A protein surface that mixes carboxylates, basic side chains and small nonpolar patches poses a chemical problem: a binder must repay the cost of stripping water from each polar group it covers while also fitting the shape beneath. Our example is such a site on the putative ubiquitin thioesterase Otu1 of Schizosaccharomyces pombe, and the binder is a 125-residue nanobody. All structures and outcomes here are computed predictions, untested by experiment.

Target sequence: MSSLRLRLKYENQSAVETVEANATVGSFLDLVAAKFSLPRNSIALKFGFPPQDIPLVNSDVPLSTLVSSGQQILVLKNAATSFSTNEPAKPPIPNAATKPTFPPQTEISNPPAVSHQSKNTSQDPPYVSTPIGDIALRVMPDDNSCLFRALSKPLGFSPYELREIVANQVLSNPDIYSTAILGKPSIEYASWIRKETSWGGYIELSILSSHFGVEICSVDVKTGRVDSYNPQPATGQRTYIVYSGIHYDLAALAAVLWDTDVDVVLFDASDVTITPYVQQLASLLKNMHYYTDTASFSIRCTICGTGLVGEKDATAHALATGHTQFGEY

Starting nanobody: DVQLVESGGGLVQPGGSLRLSCAASGFTFSHYDVGWFRQAPGKEREFIGLISGGGSYTYYAVSEKGRFTISRDNSKNTLYLQMNSLRPEDTAVYYCAADFGTSYEWRSPTAYDYWGQGTLVTVSS

Numbering runs sequentially along each chain, without an antibody numbering scheme. At the start, the nanobody's CDR1 loop meets target Arg149 and Tyr160, CDR2 hydrogen-bonds to target Glu196 and Asp143, and CDR3 lies over target Met140 and Pro141. Every substitution is in the nanobody.

## Variant 1: positions 50, 62 and 64

For Leu50 to Ala, Val62 to Asp and Glu64 to Val, predicted affinity stays level with the starting design. Neither CDR2 position 50 nor the two framework positions hold a steady contact before or after. The pose shifts, adding contacts elsewhere without net benefit.

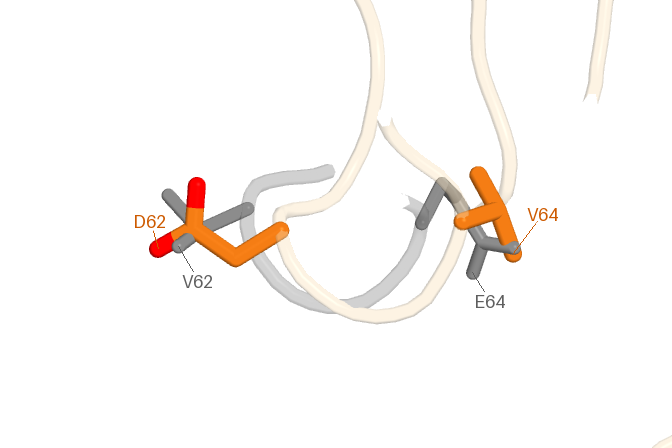
Val62 to Asp and Glu64 to Val, with the old binder laid onto the new pose, old side chains gray and new ones orange; target residues, blue in other close-ups, are too distant to appear. In every panel, a dashed line is a polar contact in that particular model; the discussion ignores those that don't recur across predictions.

## Variant 2: positions 50, 103 and 106

Leu50 to Ala, Ser103 to Asp and Trp106 to Tyr are together modelled as neutral toward the target. In CDR3, Trp106 rests on target Met140 and Pro141; tyrosine keeps Pro141 and hydrogen-bonds to target Arg149. Asp103 gains a hydrogen bond to target Thr260 but sits near target Asp261, where repulsion may offset any gain.

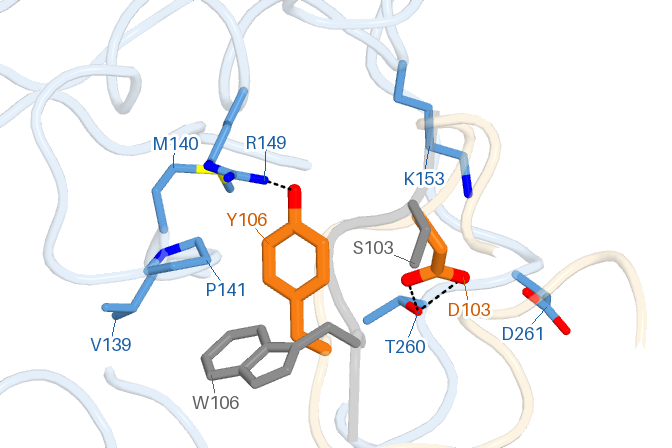
Trp106 to Tyr and Ser103 to Asp, with target Pro141, Arg149, Thr260 and Asp261.

## Variant 3: positions 50, 99 and 106

Combining Leu50 to Ala, Asp99 to Tyr and Trp106 to Tyr leaves predicted binding about the same. Tyr106 again meets target Pro141 and Arg149. In CDR3, Asp99 has no steady partner, and its replacement only grazes target Lys99 and Arg149, in a different pose.

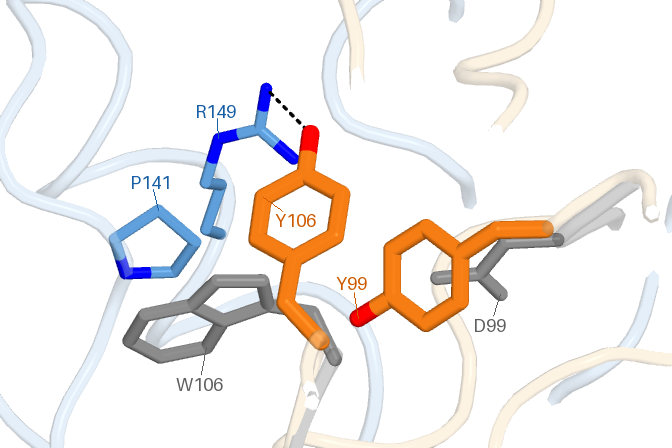
Trp106 to Tyr and Asp99 to Tyr, superposed, with target Pro141 and Arg149.

## Variant 4: positions 52 and 59

With Ser52 to Asn and Tyr59 to Trp, predicted affinity declines sharply. Asn52 keeps serine's hydrogen bond to target Glu196 and adds target Asp143. Trp59 bonds to target Asp142 instead of Asp143 and reaches target Pro111. The pose is different, so these larger CDR2 side chains may fit the original arrangement poorly, though neither can be blamed alone.

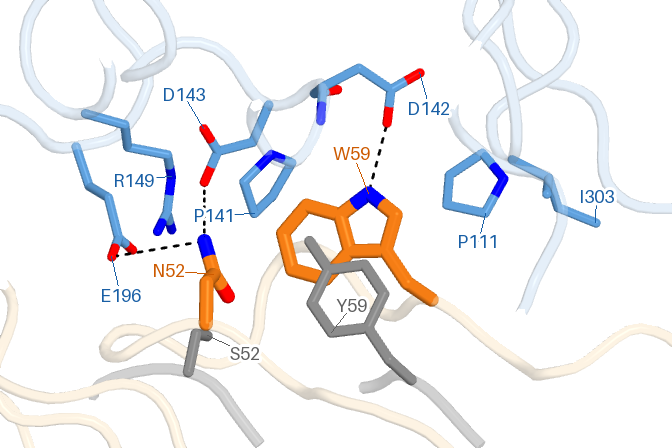
Tyr59 to Trp and Ser52 to Asn, with target Pro141, Asp142, Asp143 and Glu196.

## Variant 5: positions 50 and 106

Leu50 to Ala with Trp106 to Tyr is computed to be favorable, and becomes the best design so far. Ala50 has no steady contact, while Tyr106 keeps target Pro141 and trades target Met140 for Ser118. Smaller side chains may let the loops settle better, but their contributions are not separated. Variants 2 and 3 contain this same pair, suggesting that Asp103 and Tyr99 each cancel its benefit.

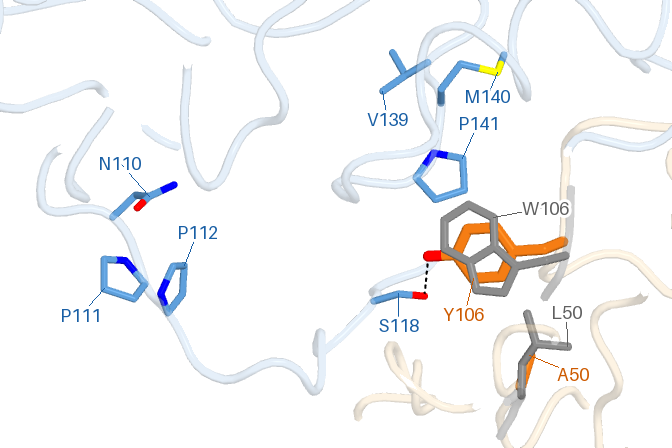
Trp106 to Tyr and Leu50 to Ala, with target Ser118, Met140 and Pro141.

## Variant 6: position 106

Tyr106 to Phe has essentially no effect on predicted binding, so tyrosine stays. The ring loses target Ser118 but still lies against target Pro141. Aromatic faces suit proline's nonpolar ring, and the hydroxyl appears dispensable.

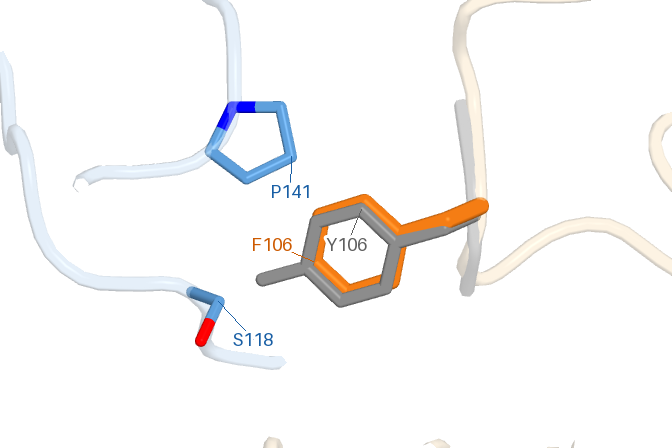
Tyr106 to Phe, with target Ser118 and Pro141.

## Variant 7: position 99

For Asp99 to Gln, predicted affinity falls below the best design so far. Neither residue steadily touches the target, so contacts do not explain the loss.

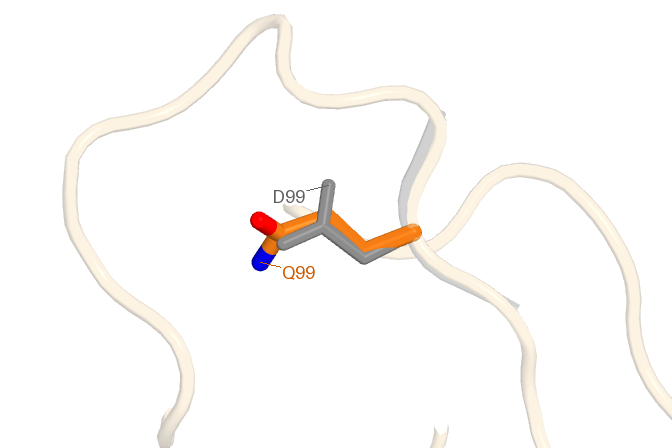
Asp99 to Gln, superposed, with no target residue near enough to draw.

## Variant 8: positions 102 and 110

Thr102 to Ile with Thr110 to Arg is modelled as favorable, and both CDR3 substitutions carry forward. Thr102 only brushes target Lys153, whereas isoleucine rests on target Gly156. Arg110 replaces a hydrogen bond to target Asp261 with salt bridges to target Asp259 and Asp261. A long cation plausibly suits this acidic loop, although the gain belongs to the pair.

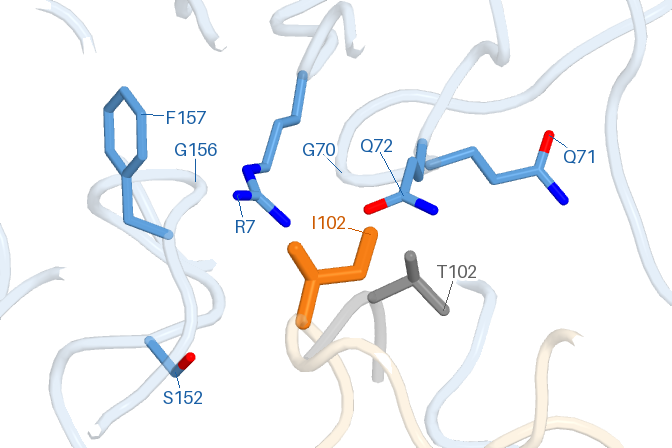
Thr102 to Ile, superposed, with target Ser152, Gly156 and Phe157.

## Variant 9: positions 50, 102 and 106

Ala50 to Thr, Ile102 to Thr and Tyr106 to Phe together weaken predicted binding. Isoleucine's packing against target Gly156 gives way to glancing contacts, while Phe106 keeps target Pro141. Thr50 has no steady partner, so any cost there is probably indirect.

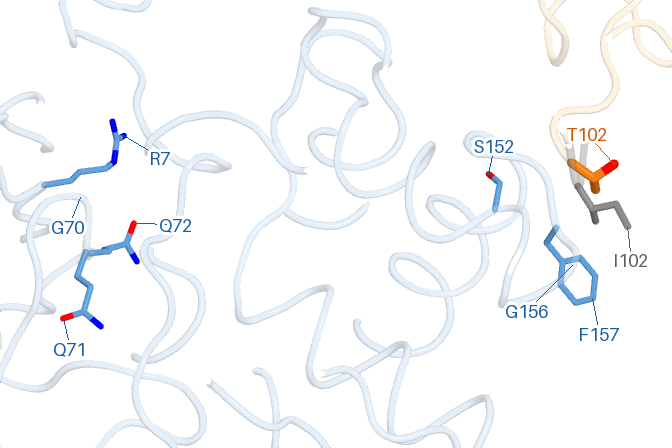
Ile102 to Thr, with target Ser152, Gly156 and Phe157.

## Variant 10: positions 102, 103 and 106

With Ile102 to Thr, Ser103 to Leu and Tyr106 to Phe, expected affinity declines. Thr102 meets target Ser152, Lys153 and Gly156, previously unengaged position 103 reaches target Arg7, and Phe106 adds target Ile108. Binder His31 loses its hydrogen bond to target Tyr160, which finds other partners. Added contacts need not make a better interface.

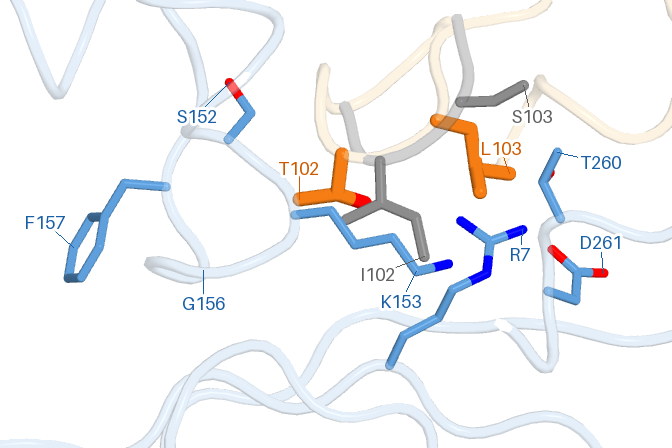
Ile102 to Thr and Ser103 to Leu, superposed, with target Arg7, Ser152, Lys153 and Gly156.

## Variant 11: positions 54 and 102

Gly54 to Glu with Ile102 to Thr is computed to be neutral. In CDR2, Glu54 preserves the backbone hydrogen bond to target Glu196 and packs against that residue, perhaps balancing their like charges. Thr102 merely skims the region around target Gly156.

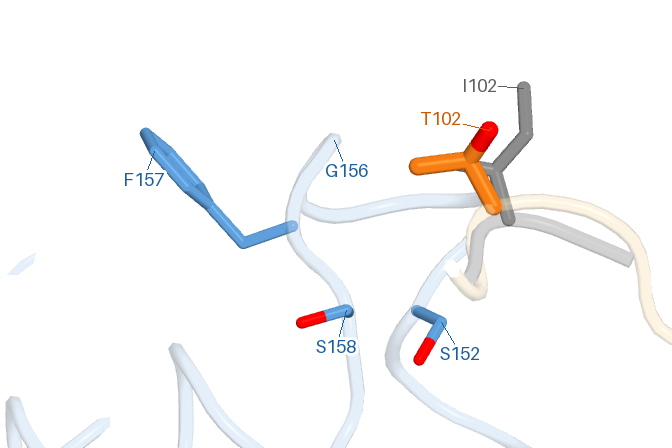
Ile102 to Thr, superposed, with target Ser152, Gly156, Phe157 and Ser158.

## Variant 12: positions 102 and 106

Ile102 to Thr with Tyr106 to Phe slightly weakens predicted binding. The positions keep their respective target partners, Gly156 and Pro141, so contacts offer little explanation. The clearer losses in variants 9 and 10 hint that Thr50 and Leu103 carry costs of their own.

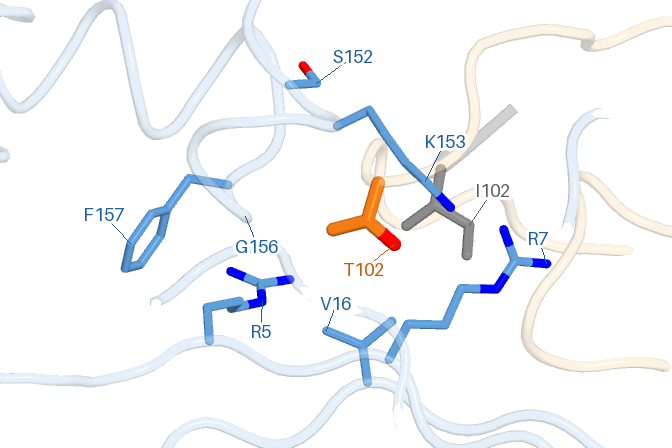
Ile102 to Thr, with target Ser152, Lys153, Gly156 and Phe157.

## Variant 13: positions 98, 102 and 106

For Ala98 to Lys, Ile102 to Thr and Tyr106 to Phe, predicted affinity roughly matches the best design so far, still variant 8. Thr102 touches target Gly156 and Phe157, and Phe106 stays on target Pro141. CDR3 position 98 has no steady contact either way, leaving the small difference from variant 12 unexplained.

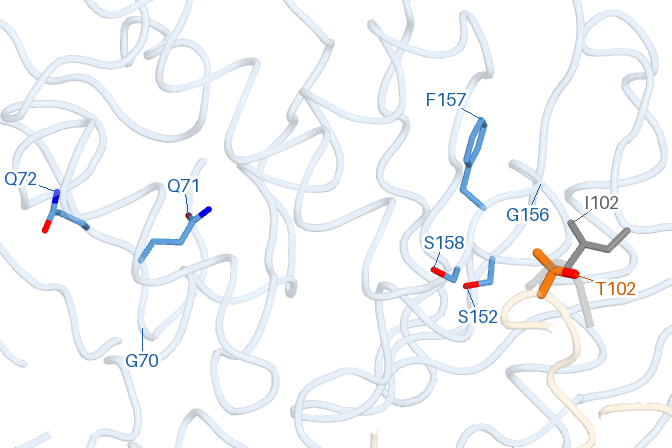
Ile102 to Thr, with target Gly156, Phe157 and Ser158.

## Variant 14: positions 53, 102 and 106

Gly53 to Tyr, Ile102 to Thr and Tyr106 to Phe are modelled as slightly favorable, and all carry forward. In CDR2, Gly53 offers a backbone hydrogen bond to target Glu196. Tyrosine instead lies against target Pro159, Tyr160 and Glu196 and hydrogen-bonds to target Arg163. Thr102 makes only light contacts, and Phe106 keeps target Pro141. Only Tyr53 distinguishes this design from variant 12, so it earns the credit, probably by covering surface that glycine cannot reach.

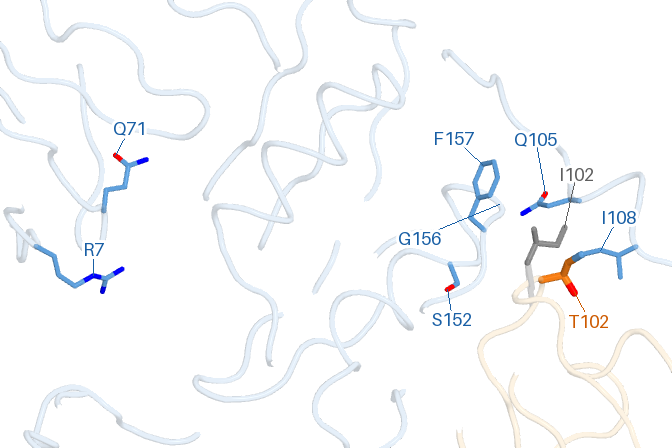
Ile102 to Thr, with target Gln105, Ser152, Gly156 and Phe157.

## Variant 15: position 54

Gly54 to Glu has no appreciable effect on predicted binding. As in variant 11, the backbone bond to target Glu196 survives, and added packing may compensate for repulsion.

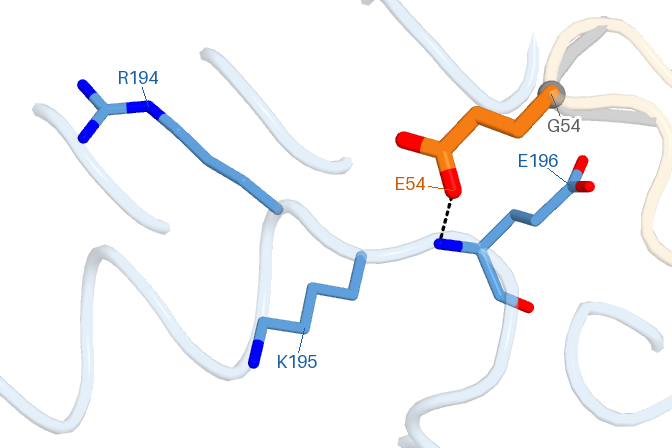
Gly54 to Glu, superposed, with target Arg194, Lys195 and Glu196.

## Variant 16: position 99

With Asp99 to Glu, predicted affinity holds level. Neither acid has a steady target contact. Since glutamine fares worse and tyrosine seems to cancel a gain, negative charge here may help organize the binder's own loop, although those comparisons use different backgrounds.

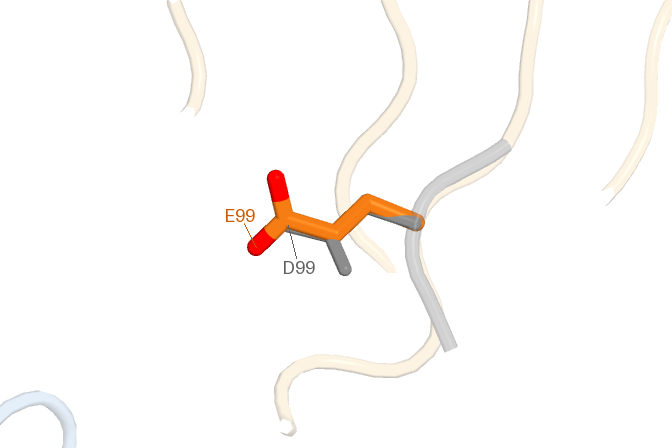
Asp99 to Glu, superposed, with no target residue near enough to draw.

## Variant 17: position 100

Phe100 to Arg is computed to be favorable, and becomes the best design so far. This CDR3 position exchanges nonpolar contact with target Ile108 for a salt bridge to target Glu161. The substitution stands alone, so the gain is its own; charge pairing is a plausible cause, though the pose also shifts.

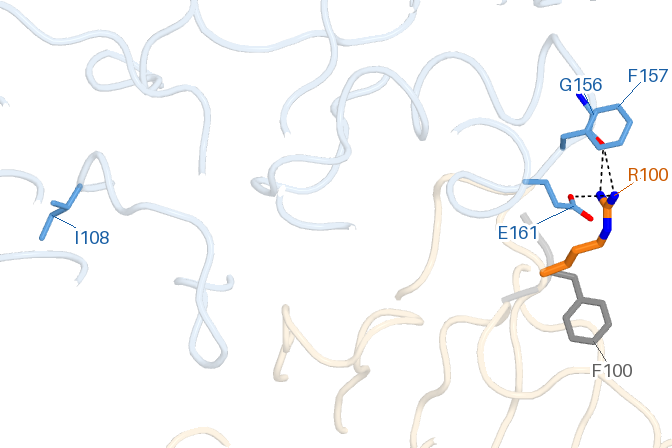
Phe100 to Arg, with target Ile108, Phe157 and Glu161.

## Variant 18: positions 62, 64 and 98

Val62 to Asp, Glu64 to Val and Ala98 to Lys leave predicted binding about the same and are not kept. Position 62 loses its contact with target Lys119, and the others remain unengaged. Binder Arg100 loses its salt bridge and binder Gly101 its bond to target Ser152, a caution against attributing arginine's benefit entirely to that bridge.

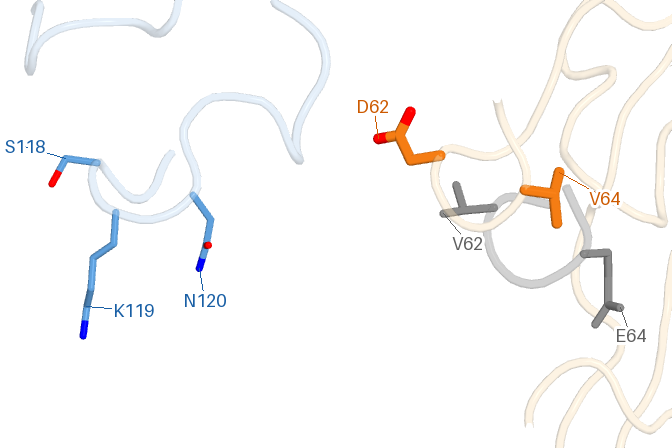
Val62 to Asp and Glu64 to Val, with target Ser118, Lys119 and Asn120.

## What this target wants

The best design overall is variant 17, predicted to bind far better than the start. It carries Leu50 to Ala, Gly53 to Tyr, Phe100 to Arg, Trp106 to Phe and Thr110 to Arg, and its interface is modelled with confidence.

Final nanobody: DVQLVESGGGLVQPGGSLRLSCAASGFTFSHYDVGWFRQAPGKEREFIGAISYGGSYTYYAVSEKGRFTISRDNSKNTLYLQMNSLRPEDTAVYYCAADRGTSYEFRSPRAYDYWGQGTLVTVSS

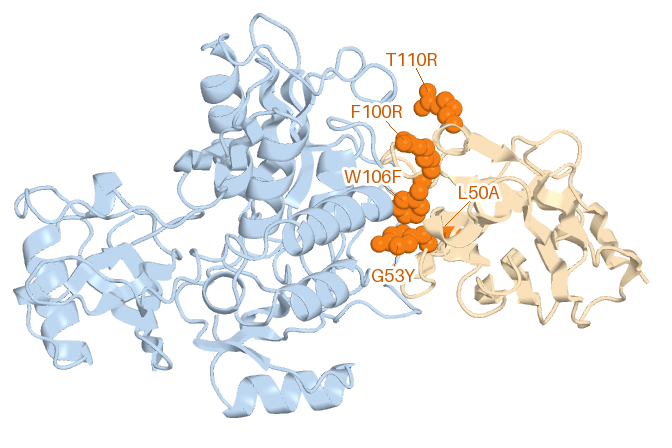
The final complex, with the target pale blue, the binder pale orange and side chains that differ from the start as orange spheres.

The predictions favor a binder whose Ser52, Ser56 and backbone at positions 54 to 56 hydrogen-bond to target Glu196, with binder Tyr57 and Tyr59 beside target Asp143. Binder His31 meets target Tyr160, binder Asp33 pairs with target Arg149, and binder Tyr104 lies among target Arg138, Met140, Lys153 and Leu250. Most of these inherited contacts are never probed by substitution.

Around that core, the predictions favor tyrosine at 53 for target Tyr160 and Arg163, and phenylalanine or tyrosine at 106 for target Pro141, accompanied by a small alanine at 50. They favor arginine at 100 near target Glu161 and, on less direct evidence, at 110 near target Asp259 and Asp261. Position 102 accepts isoleucine or threonine. They argue against enlarging 52 and 59 together to asparagine and tryptophan, against removing the acid at 99 and, more tentatively, against aspartate or leucine at 103.